Interface replacements in a nanobody against a DUF2190 family protein

The starting design is a 126-residue nanobody (VHH), modelled against a DUF2190 family protein from a marine sediment metagenome.

Target sequence: MAKTEIKDLGSSVLVDDRDEKLIPALGDGTSKPGDLCYIDPSDGKAKGSDVGTQEFFSGIMMESKITGTETAIVAGVPCKLVVPKSGHGYRINIDDLGGTVVHGNAVKFGANAGKAVKTTNLLDPGIIGRLSLEGLNGDTVCEINWV

Starting design: EVQLLESGGGLVQAGDSLRLSCAASGRTSSIGAMGWFRQAPGKEREFVAAINWSGSYTYYADSVKGRFTISRDNAKNTVYLQMNSLKPEDTAIYYCAARERFRGGYLYSEDSYAYWGQGTQVTVSS

In silico complex, binder last:
């Protein structure tokens, strides 16, 4: 397989070789690896979470051995979500980092399904993680430590 | 931590209604969703209904859709399960459960719920 550049998910949502919990789901045709997802109980499909559905969050969509990290998982095709653990690192999709972003800044659910957004309010109860790596303006992937 | 206290169970006749309550106390700011599960004798505990903390979204098991309604009162940190048209098959111990914000996992899986009440018995006779 061709190696992707570090500014995308690269080869994995997982930052380290730590023990992670994976749960099965189905693709919805839109959500892709690195997206924040909930599993709709009515059809078993992993759908992008936004601020309105964040309380039903299920996990982060994992890459497929076949399709890698860049392609939405076809509707009805099996996939897996990682159920994140506090203090573990994950690479997730982000809407827009904006400006220069430093280690320790925070992210939360945003308005765009599946994508996190940066927040400067470190007391925001919606924070899902802290940036573990500096980011650049325009990046669409970030690395976080889960809360 | 979070403590959950169920009330409202009892013995009723088929076709009757019953309302369960679950009062949450302690560190309730950590709650993202609350739900009800039930366990009939000799069976696995099964999902009944869930509501997110804001009250804007609810989900029901197919076996109770149209008969049961989950709701919540933010001012009292209390979740309710209104059970109408009760059937003998609804006989079970009913458990209130709370899920931490951003815990992850399946909404209907007991593994995603961190806090549990002691349960309240509902018995529906024919």
């Amino acid at each position: 397989m061709a190696k992707t550049e570090i500014k995308d998910l690269g080869s994995s949502v997982l930052v380290d070789d730590r023990d992670e919990k994976l749960i099965p789901a189905l693709g919805d045709g839109t959500s892709k690896p690195g997206d924040l997802c909930y599993i709709d109980p009515s059809d078993g499909k992993a759908k992008g979470s936004d601020v309105g559905t964040q309380e039903f969050f299920s996990g982060i969509m994992m890459e497929s051995k076949i399709t890698g990290t860049e392609t939405a998982i076809v509707a009805g095709v099996p996939c897996k979500l990682v159920v994140p653990k506090s203090g573990h690192g994950y690479r997730i999709n982000i809407d827009d980092l904006g400006g220069t972003v430093v280690h320790g800044n925070a992210v939360k659910f945003g308005a765009n399904a599946g994508k996190a957004v940066k927040t400067t309010n470190l007391l925001d109860p919606g924070i899902i993680g802290r940036l573990s790596l500096e980011g650049l303006n325009g990046d669409t992937v970030c690395e976080i430590n889960w809360v | 931590e979070v403590q959950l206290l169920e009330s409202g169970g009892g013995l009723v006749q088929a076709g009757d209604s019953l309302r369960l309550s679950c009062a949450a106390s302690g560190r309730t700011s950590s709650i993202g969703a609350m739900g009800w599960f039930r366990q009939a004798p000799g069976k696995e505990r099964e999902f009944v209904a869930a509501i997110n903390w804001s009250g804007s979204y609810t989900y029901y098991a197919d076996s109770v859709k149209g008969r049961f309604t989950i709701s919540r009162d933010n001012a009292k940190n209390t979740v309710y399960l209104q059970m109408n048209s009760l059937k003998p098959e609804d006989t079970a111990i009913y458990y209130c459960a709370a899920r931490e914000r951003f815990r992850g996992g399946y909404l209907y899986s007991e593994d995603s719920y961190a806090y549990w009440g002691q349960g309240t018995q509902v018995t529906v006779s024919s």

Numbering is sequential along each chain, not an antibody scheme. The binder's CDR2 meets a helical stretch of the target: N52 and the W53 backbone hydrogen-bond to target E55, while N52 and Y57 lie against target F56, joined by L107 from CDR3. Binder Y59 and Y108 touch target P41.

Elsewhere in CDR3, F102 nestles among target Q54, F109, G126 and I128, the G105 backbone hydrogen-bonds to target S58, and Y106 rests on target I23 and I39. Binder R99 and R101 hydrogen-bond to the target backbone at F57 and P125, respectively. All structures and outcomes here are computed, not measured, and real binding may differ.

Mutant 1. With Y57S and Y108F, the binder is predicted to bind more readily than the starting design. S57 still touches target F56, F108 keeps a ring against target P41, and binder Y59 now reaches F56 too. Removing the bulky tyrosine at 57 may let Y59 settle closer, but neither replacement can be credited alone. This mutant becomes the current lead.

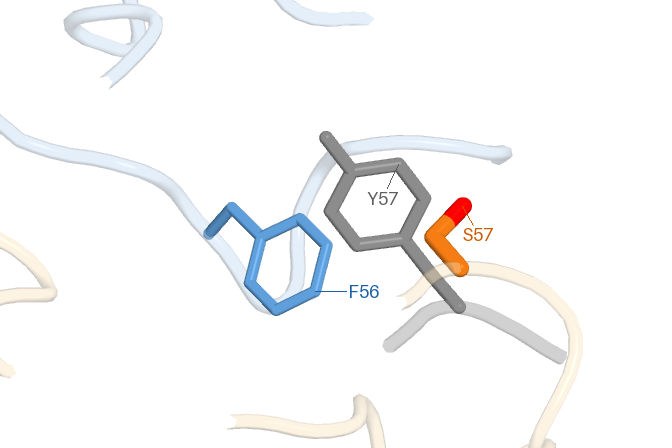
Y57S beside target F56, with the old side chain gray, the new one orange and the target blue. These views use one predicted model apiece and draw its polar contacts as dashes; the text goes by what most predictions agree on, which may be fewer bonds.

Mutant 2. Our calculations indicate that G104D with Y106D disfavors complex formation relative to the current lead. The binder adopts a different pose. Position 106 trades target I23, I39 and a hydrogen bond to the P24 backbone for N112 and the A113 backbone. Binder D104 touches target K47 but lies near the like-charged target D28. Charge repulsion and the loss of a ring from a nonpolar surface may both contribute. The pair is dropped.

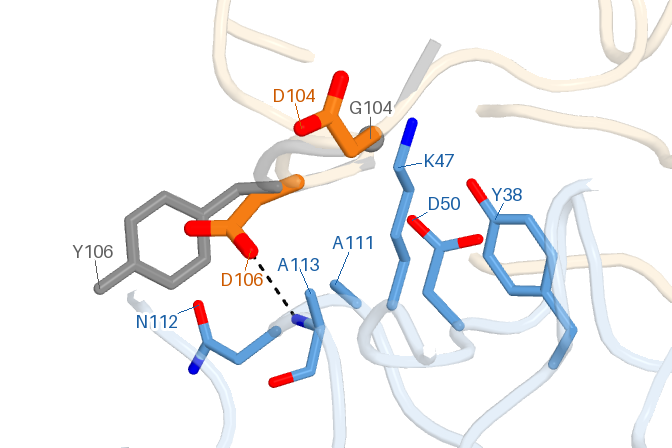
Y106D and G104D near target K47, N112 and A113, with the old binder laid onto the new pose.

Mutant 3. The F102L, R103P variant is predicted to bind far less tightly than the current lead. L102 keeps target I128 but loses Q54, F109 and G126. Binder R103 only grazes target V83, and P103 makes no lasting contact. Leucine probably lacks the reach to fill this site, while proline may distort CDR3. Neither is kept.

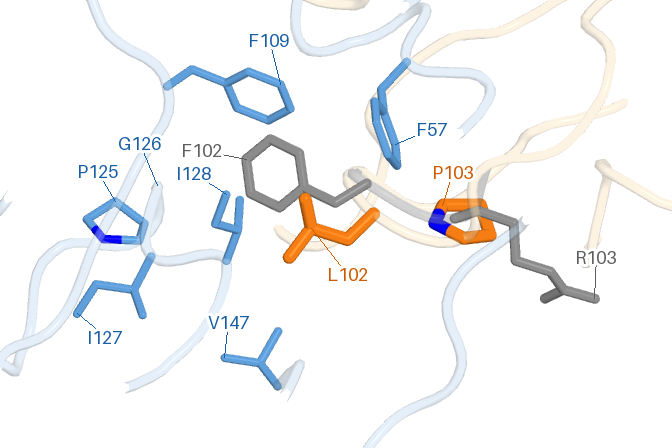
F102L and R103P with target F109, G126 and I128.

Mutant 4. In silico, the affinity of the A33L, G105I variant declines sharply relative to the current lead. L33 touches target F56, as alanine does. I105 reaches target V83 but keeps only part of the hydrogen bonding to S58, and binder W53 loses its bond to target E55. New polar contacts from binder R99, R101 and R103, including an R101 salt bridge to E55, do not compensate. A branched residue in place of glycine may strain the loop, though L33 could share the blame. The lead stands.

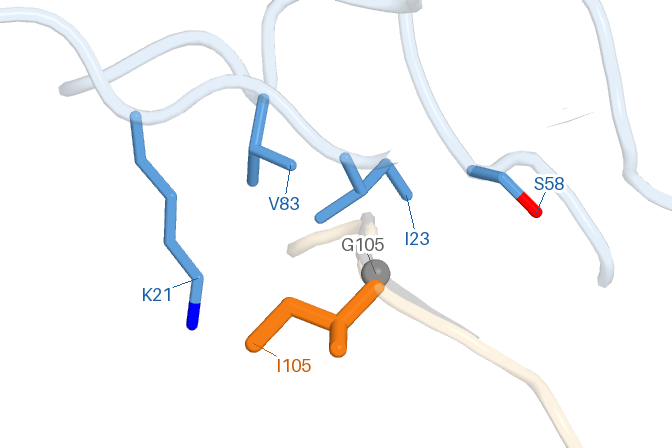
G105I with target K21, I23, S58 and V83.

Mutant 5. Should the binder carry W53N and G104Q, its affinity is expected to fall far below the current lead's. In the lead, the W53 backbone bonds to target E55, and G104 skims target F57, S58 and V83. The mutant cannot be placed reliably on the target, so its contacts offer no explanation. One possibility is that glutamine finds too little room at 104. Both replacements are discarded.

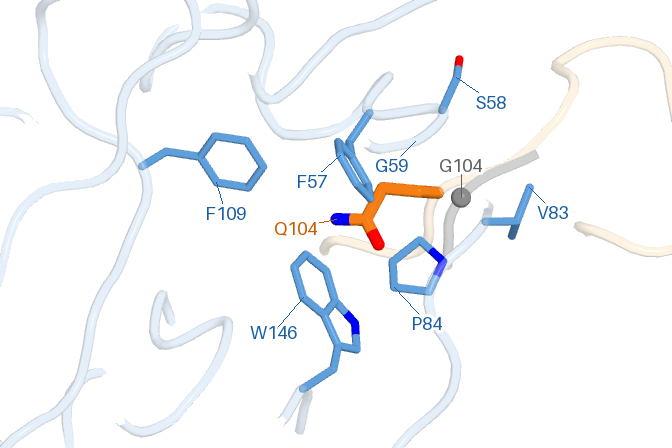
G104Q near target F57, S58 and V83, with the mutant laid onto the earlier design's pose.

Mutant 6. With A33I and A114D on the binder, computed affinity increases over the current lead. In CDR1, I33 covers target E55 as well as F56, where alanine meets only F56, and binder R99 gains a hydrogen bond to the E55 backbone. Position 114 has no persistent target contact before or after. Better filling beside the helix is the likelier cause, although this pair cannot establish it. Both replacements enter the lead.

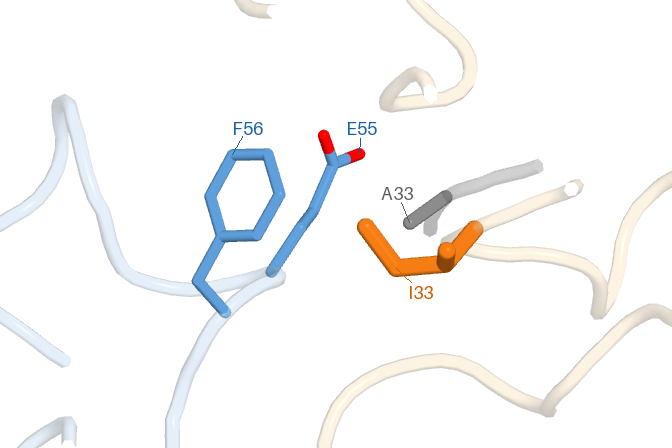
A33I with target E55 and F56.

Mutant 7. Given Y106L, the binder is predicted to bind less readily than the current lead. In this lead Y106 rests on target I39. Leucine touches both I23 and I39, but a salt bridge that the lead makes between binder D111 and target K21 disappears. A flat ring may hold CDR3 in a way that an aliphatic side chain does not. Y106 stays.

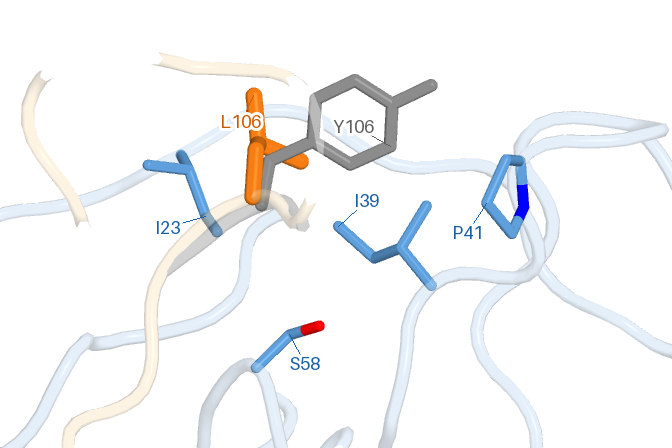
Y106L with target I23, I39, P41 and S58.

Mutant 8. Our calculations indicate that S57V with G105L disfavors complex formation compared with the current lead. V57 stays on target F56. L105 preserves the bonds to target S58 and adds contact with K21 and V83, while binder G104 gains a backbone bond to target F57. However, binder D111 loses its salt bridge, and N52 no longer lies against target E55. Leucine may crowd K21 away from D111, though its effect is not isolated. Neither is kept.

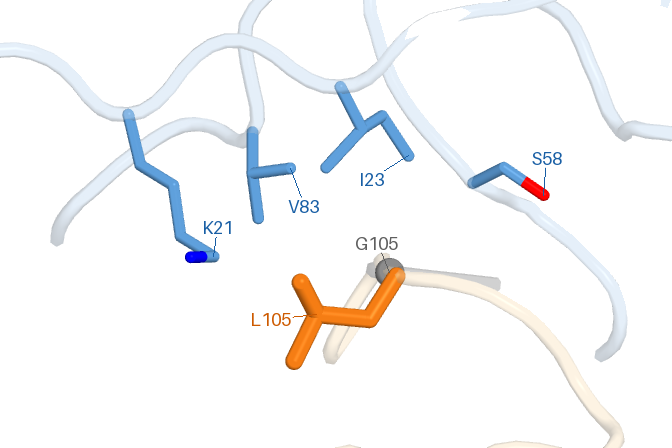
G105L with target K21, I23, S58 and V83.

Mutant 9. The S57I variant is modelled to bind more tightly than the current lead. Like serine, isoleucine contacts target F56, but its larger nonpolar surface probably suits the aromatic ring better. Binder S54 also gains a hydrogen bond to target E55, and binder Y106 reaches target P41. I57 is carried forward.

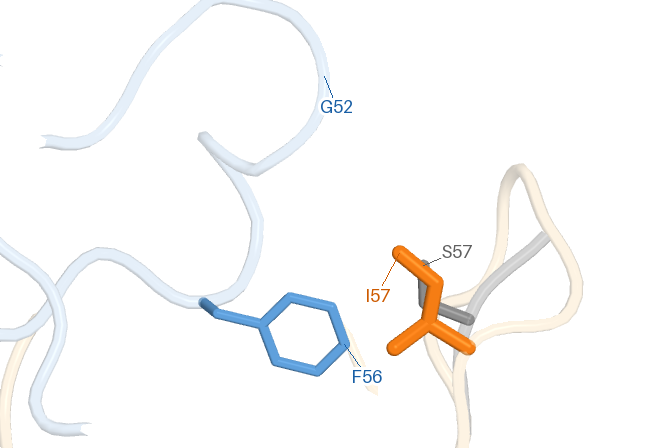
S57I with target G52 and F56.

Mutant 10. In silico, the affinity of the G32L, Y59V variant declines relative to the current lead. L32 leans on target E55, which glycine only brushes, but binder S54 loses its bond to that glutamate. V59 hardly reaches target P41 and F56, both of which tyrosine covers. Valine seems too short to span them, though either replacement could carry the cost. The lead is unchanged.

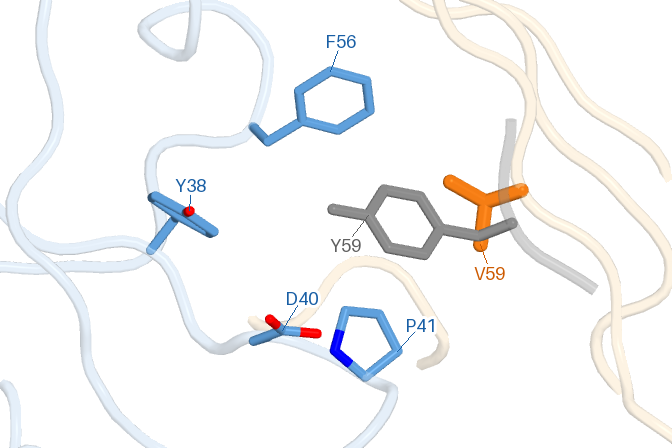
Y59V with target Y38, D40, P41 and F56.

Mutant 11. Should the binder carry I57Y, restoring the starting residue, its affinity is expected to fall below the current lead's. Tyrosine still meets target F56, but the bond from binder S54 to target E55 is lost. Isoleucine thus outperforms both a smaller and a larger residue here, suggesting that fit matters more than bulk. I57 stays.

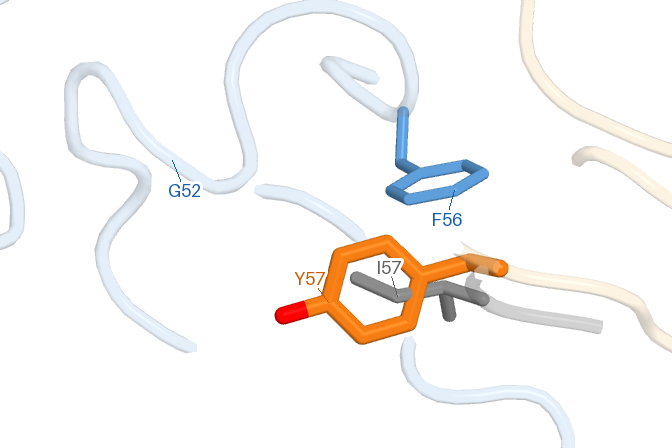
I57Y with target G52 and F56.

Mutant 12. With F102M on the binder, computed affinity roughly matches the current lead. Methionine retains target Q54, F109 and I128, giving up only G126. Its long, flexible chain covers more of the site than leucine does in mutant 3, so nonpolar reach appears to matter more than aromaticity. The lead keeps F102.

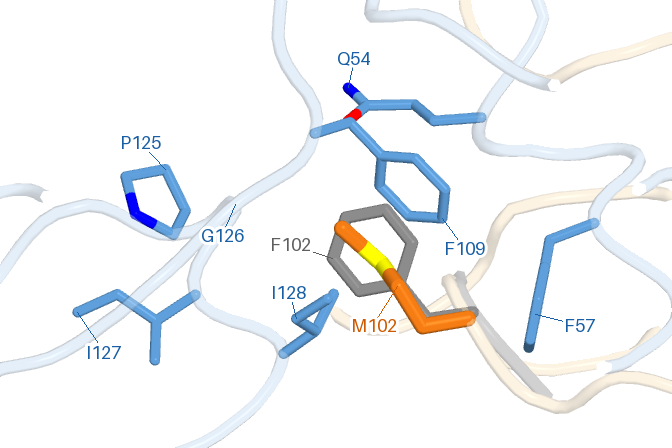
F102M with target Q54, F109, G126 and I128.

Mutant 13. Given Y106H, the binder is predicted to bind about as readily as the current lead. Histidine holds on to target I39 and lets go of P41. Set beside Y106L, this suggests that a flat ring, even a smaller polar one, serves better here than hydrophobicity alone. The lead keeps Y106.

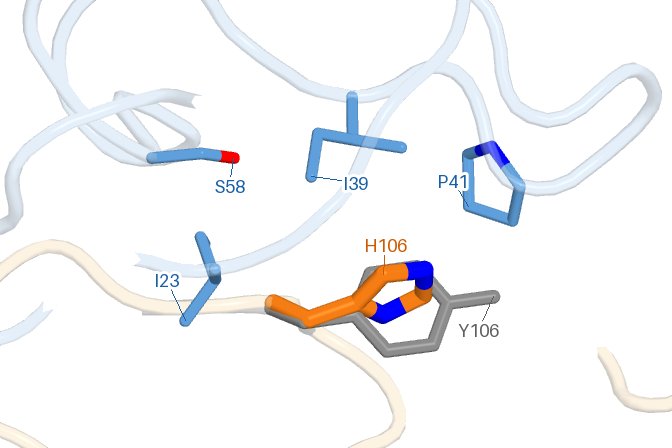
Y106H with target I23, I39, P41 and S58.

Mutant 14. Our calculations indicate that G32A is about neutral toward complex formation. The added methyl turns a glancing approach to target E55 into a firm contact, but so small a nonpolar patch against a charged residue probably offers little. The current lead retains G32.

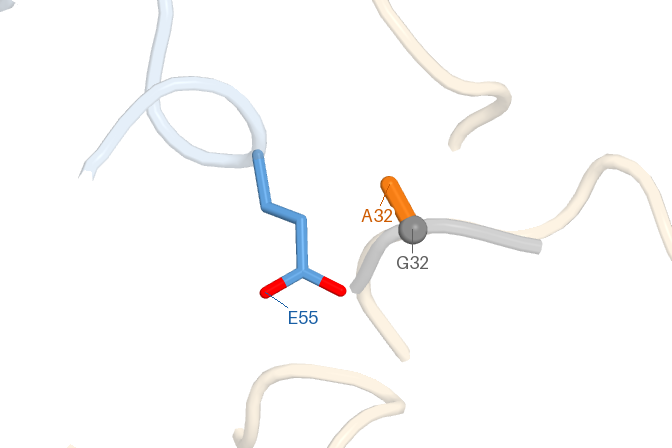
G32A with target E55.

Mutant 15. The I33A variant is predicted to bind far less tightly than the current lead. Alanine keeps target F56 but loses E55, and binder S54 and R99 lose their hydrogen bonds to E55 as well. Binder Y106 shifts from target P41 back to I23 and the P24 backbone. Because D114 remains, this reversion isolates the value of I33, which seems to brace the polar network around E55. I33 stays.

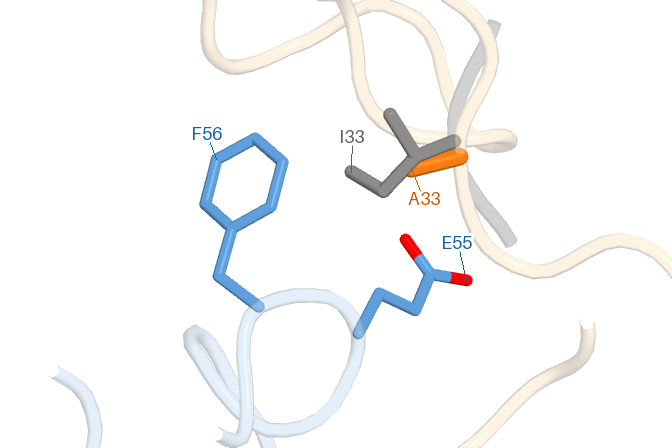
I33A with target E55 and F56.

Mutant 16. In silico, the affinity of the R101K, G105T variant declines steeply relative to the current lead. Position 101 makes only faint contact with either side chain, and T105 preserves the backbone bonds to target S58. The losses lie elsewhere: binder S54, Y106 and D111 part from target E55, P41 and K21, respectively, as Y106 moves to target I23 and P24. Threonine may reshape the loop, but a role for K101 cannot be excluded. Neither is kept.

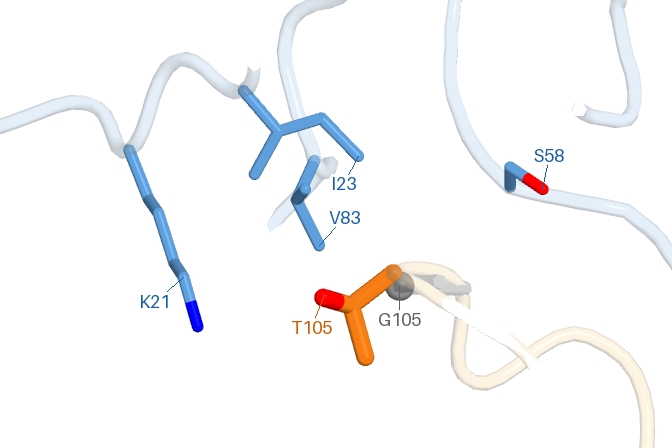
G105T with target K21, I23, S58 and V83.

The best design overall is mutant 9, which differs from the start by A33I, Y57I, Y108F and A114D. Its predicted binding is far better than the starting design's, with moderate confidence in the modelled interface.

Final design: EVQLLESGGGLVQAGDSLRLSCAASGRTSSIGIMGWFRQAPGKEREFVAAINWSGSITYYADSVKGRFTISRDNAKNTVYLQMNSLKPEDTAIYYCAARERFRGGYLFSEDSYDYWGQGTQVTVSS

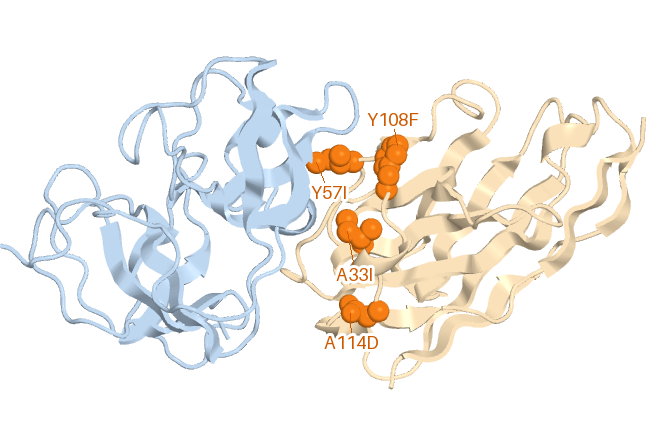
The final complex, with the target pale blue, the binder pale orange and side chains that differ from the start as orange spheres.

The predictions favor a binder that surrounds target E55 and F56 with well-fitted nonpolar side chains and hydrogen-bond donors. Isoleucine at binder positions 33 and 57 has the most direct support. Binder Y59 and L107 complete the cover of F56, while N52, S54 and R99 hydrogen-bond to E55 or the nearby backbone. Binder Y59 and F108 place rings against target P41, and D111 pairs with target K21. Within CDR3, the predictions also favor a long nonpolar residue at 102 (phenylalanine or methionine) and a ring at 106 (tyrosine or histidine).

They disfavor alanine at 33, serine or tyrosine in place of I57, and leucine at 106. Shortening Y59 and replacing G104 or G105 also look best avoided, although that evidence comes only from paired replacements. Added contact alone is a poor guide, especially when it costs the binder its polar links to target E55 or K21.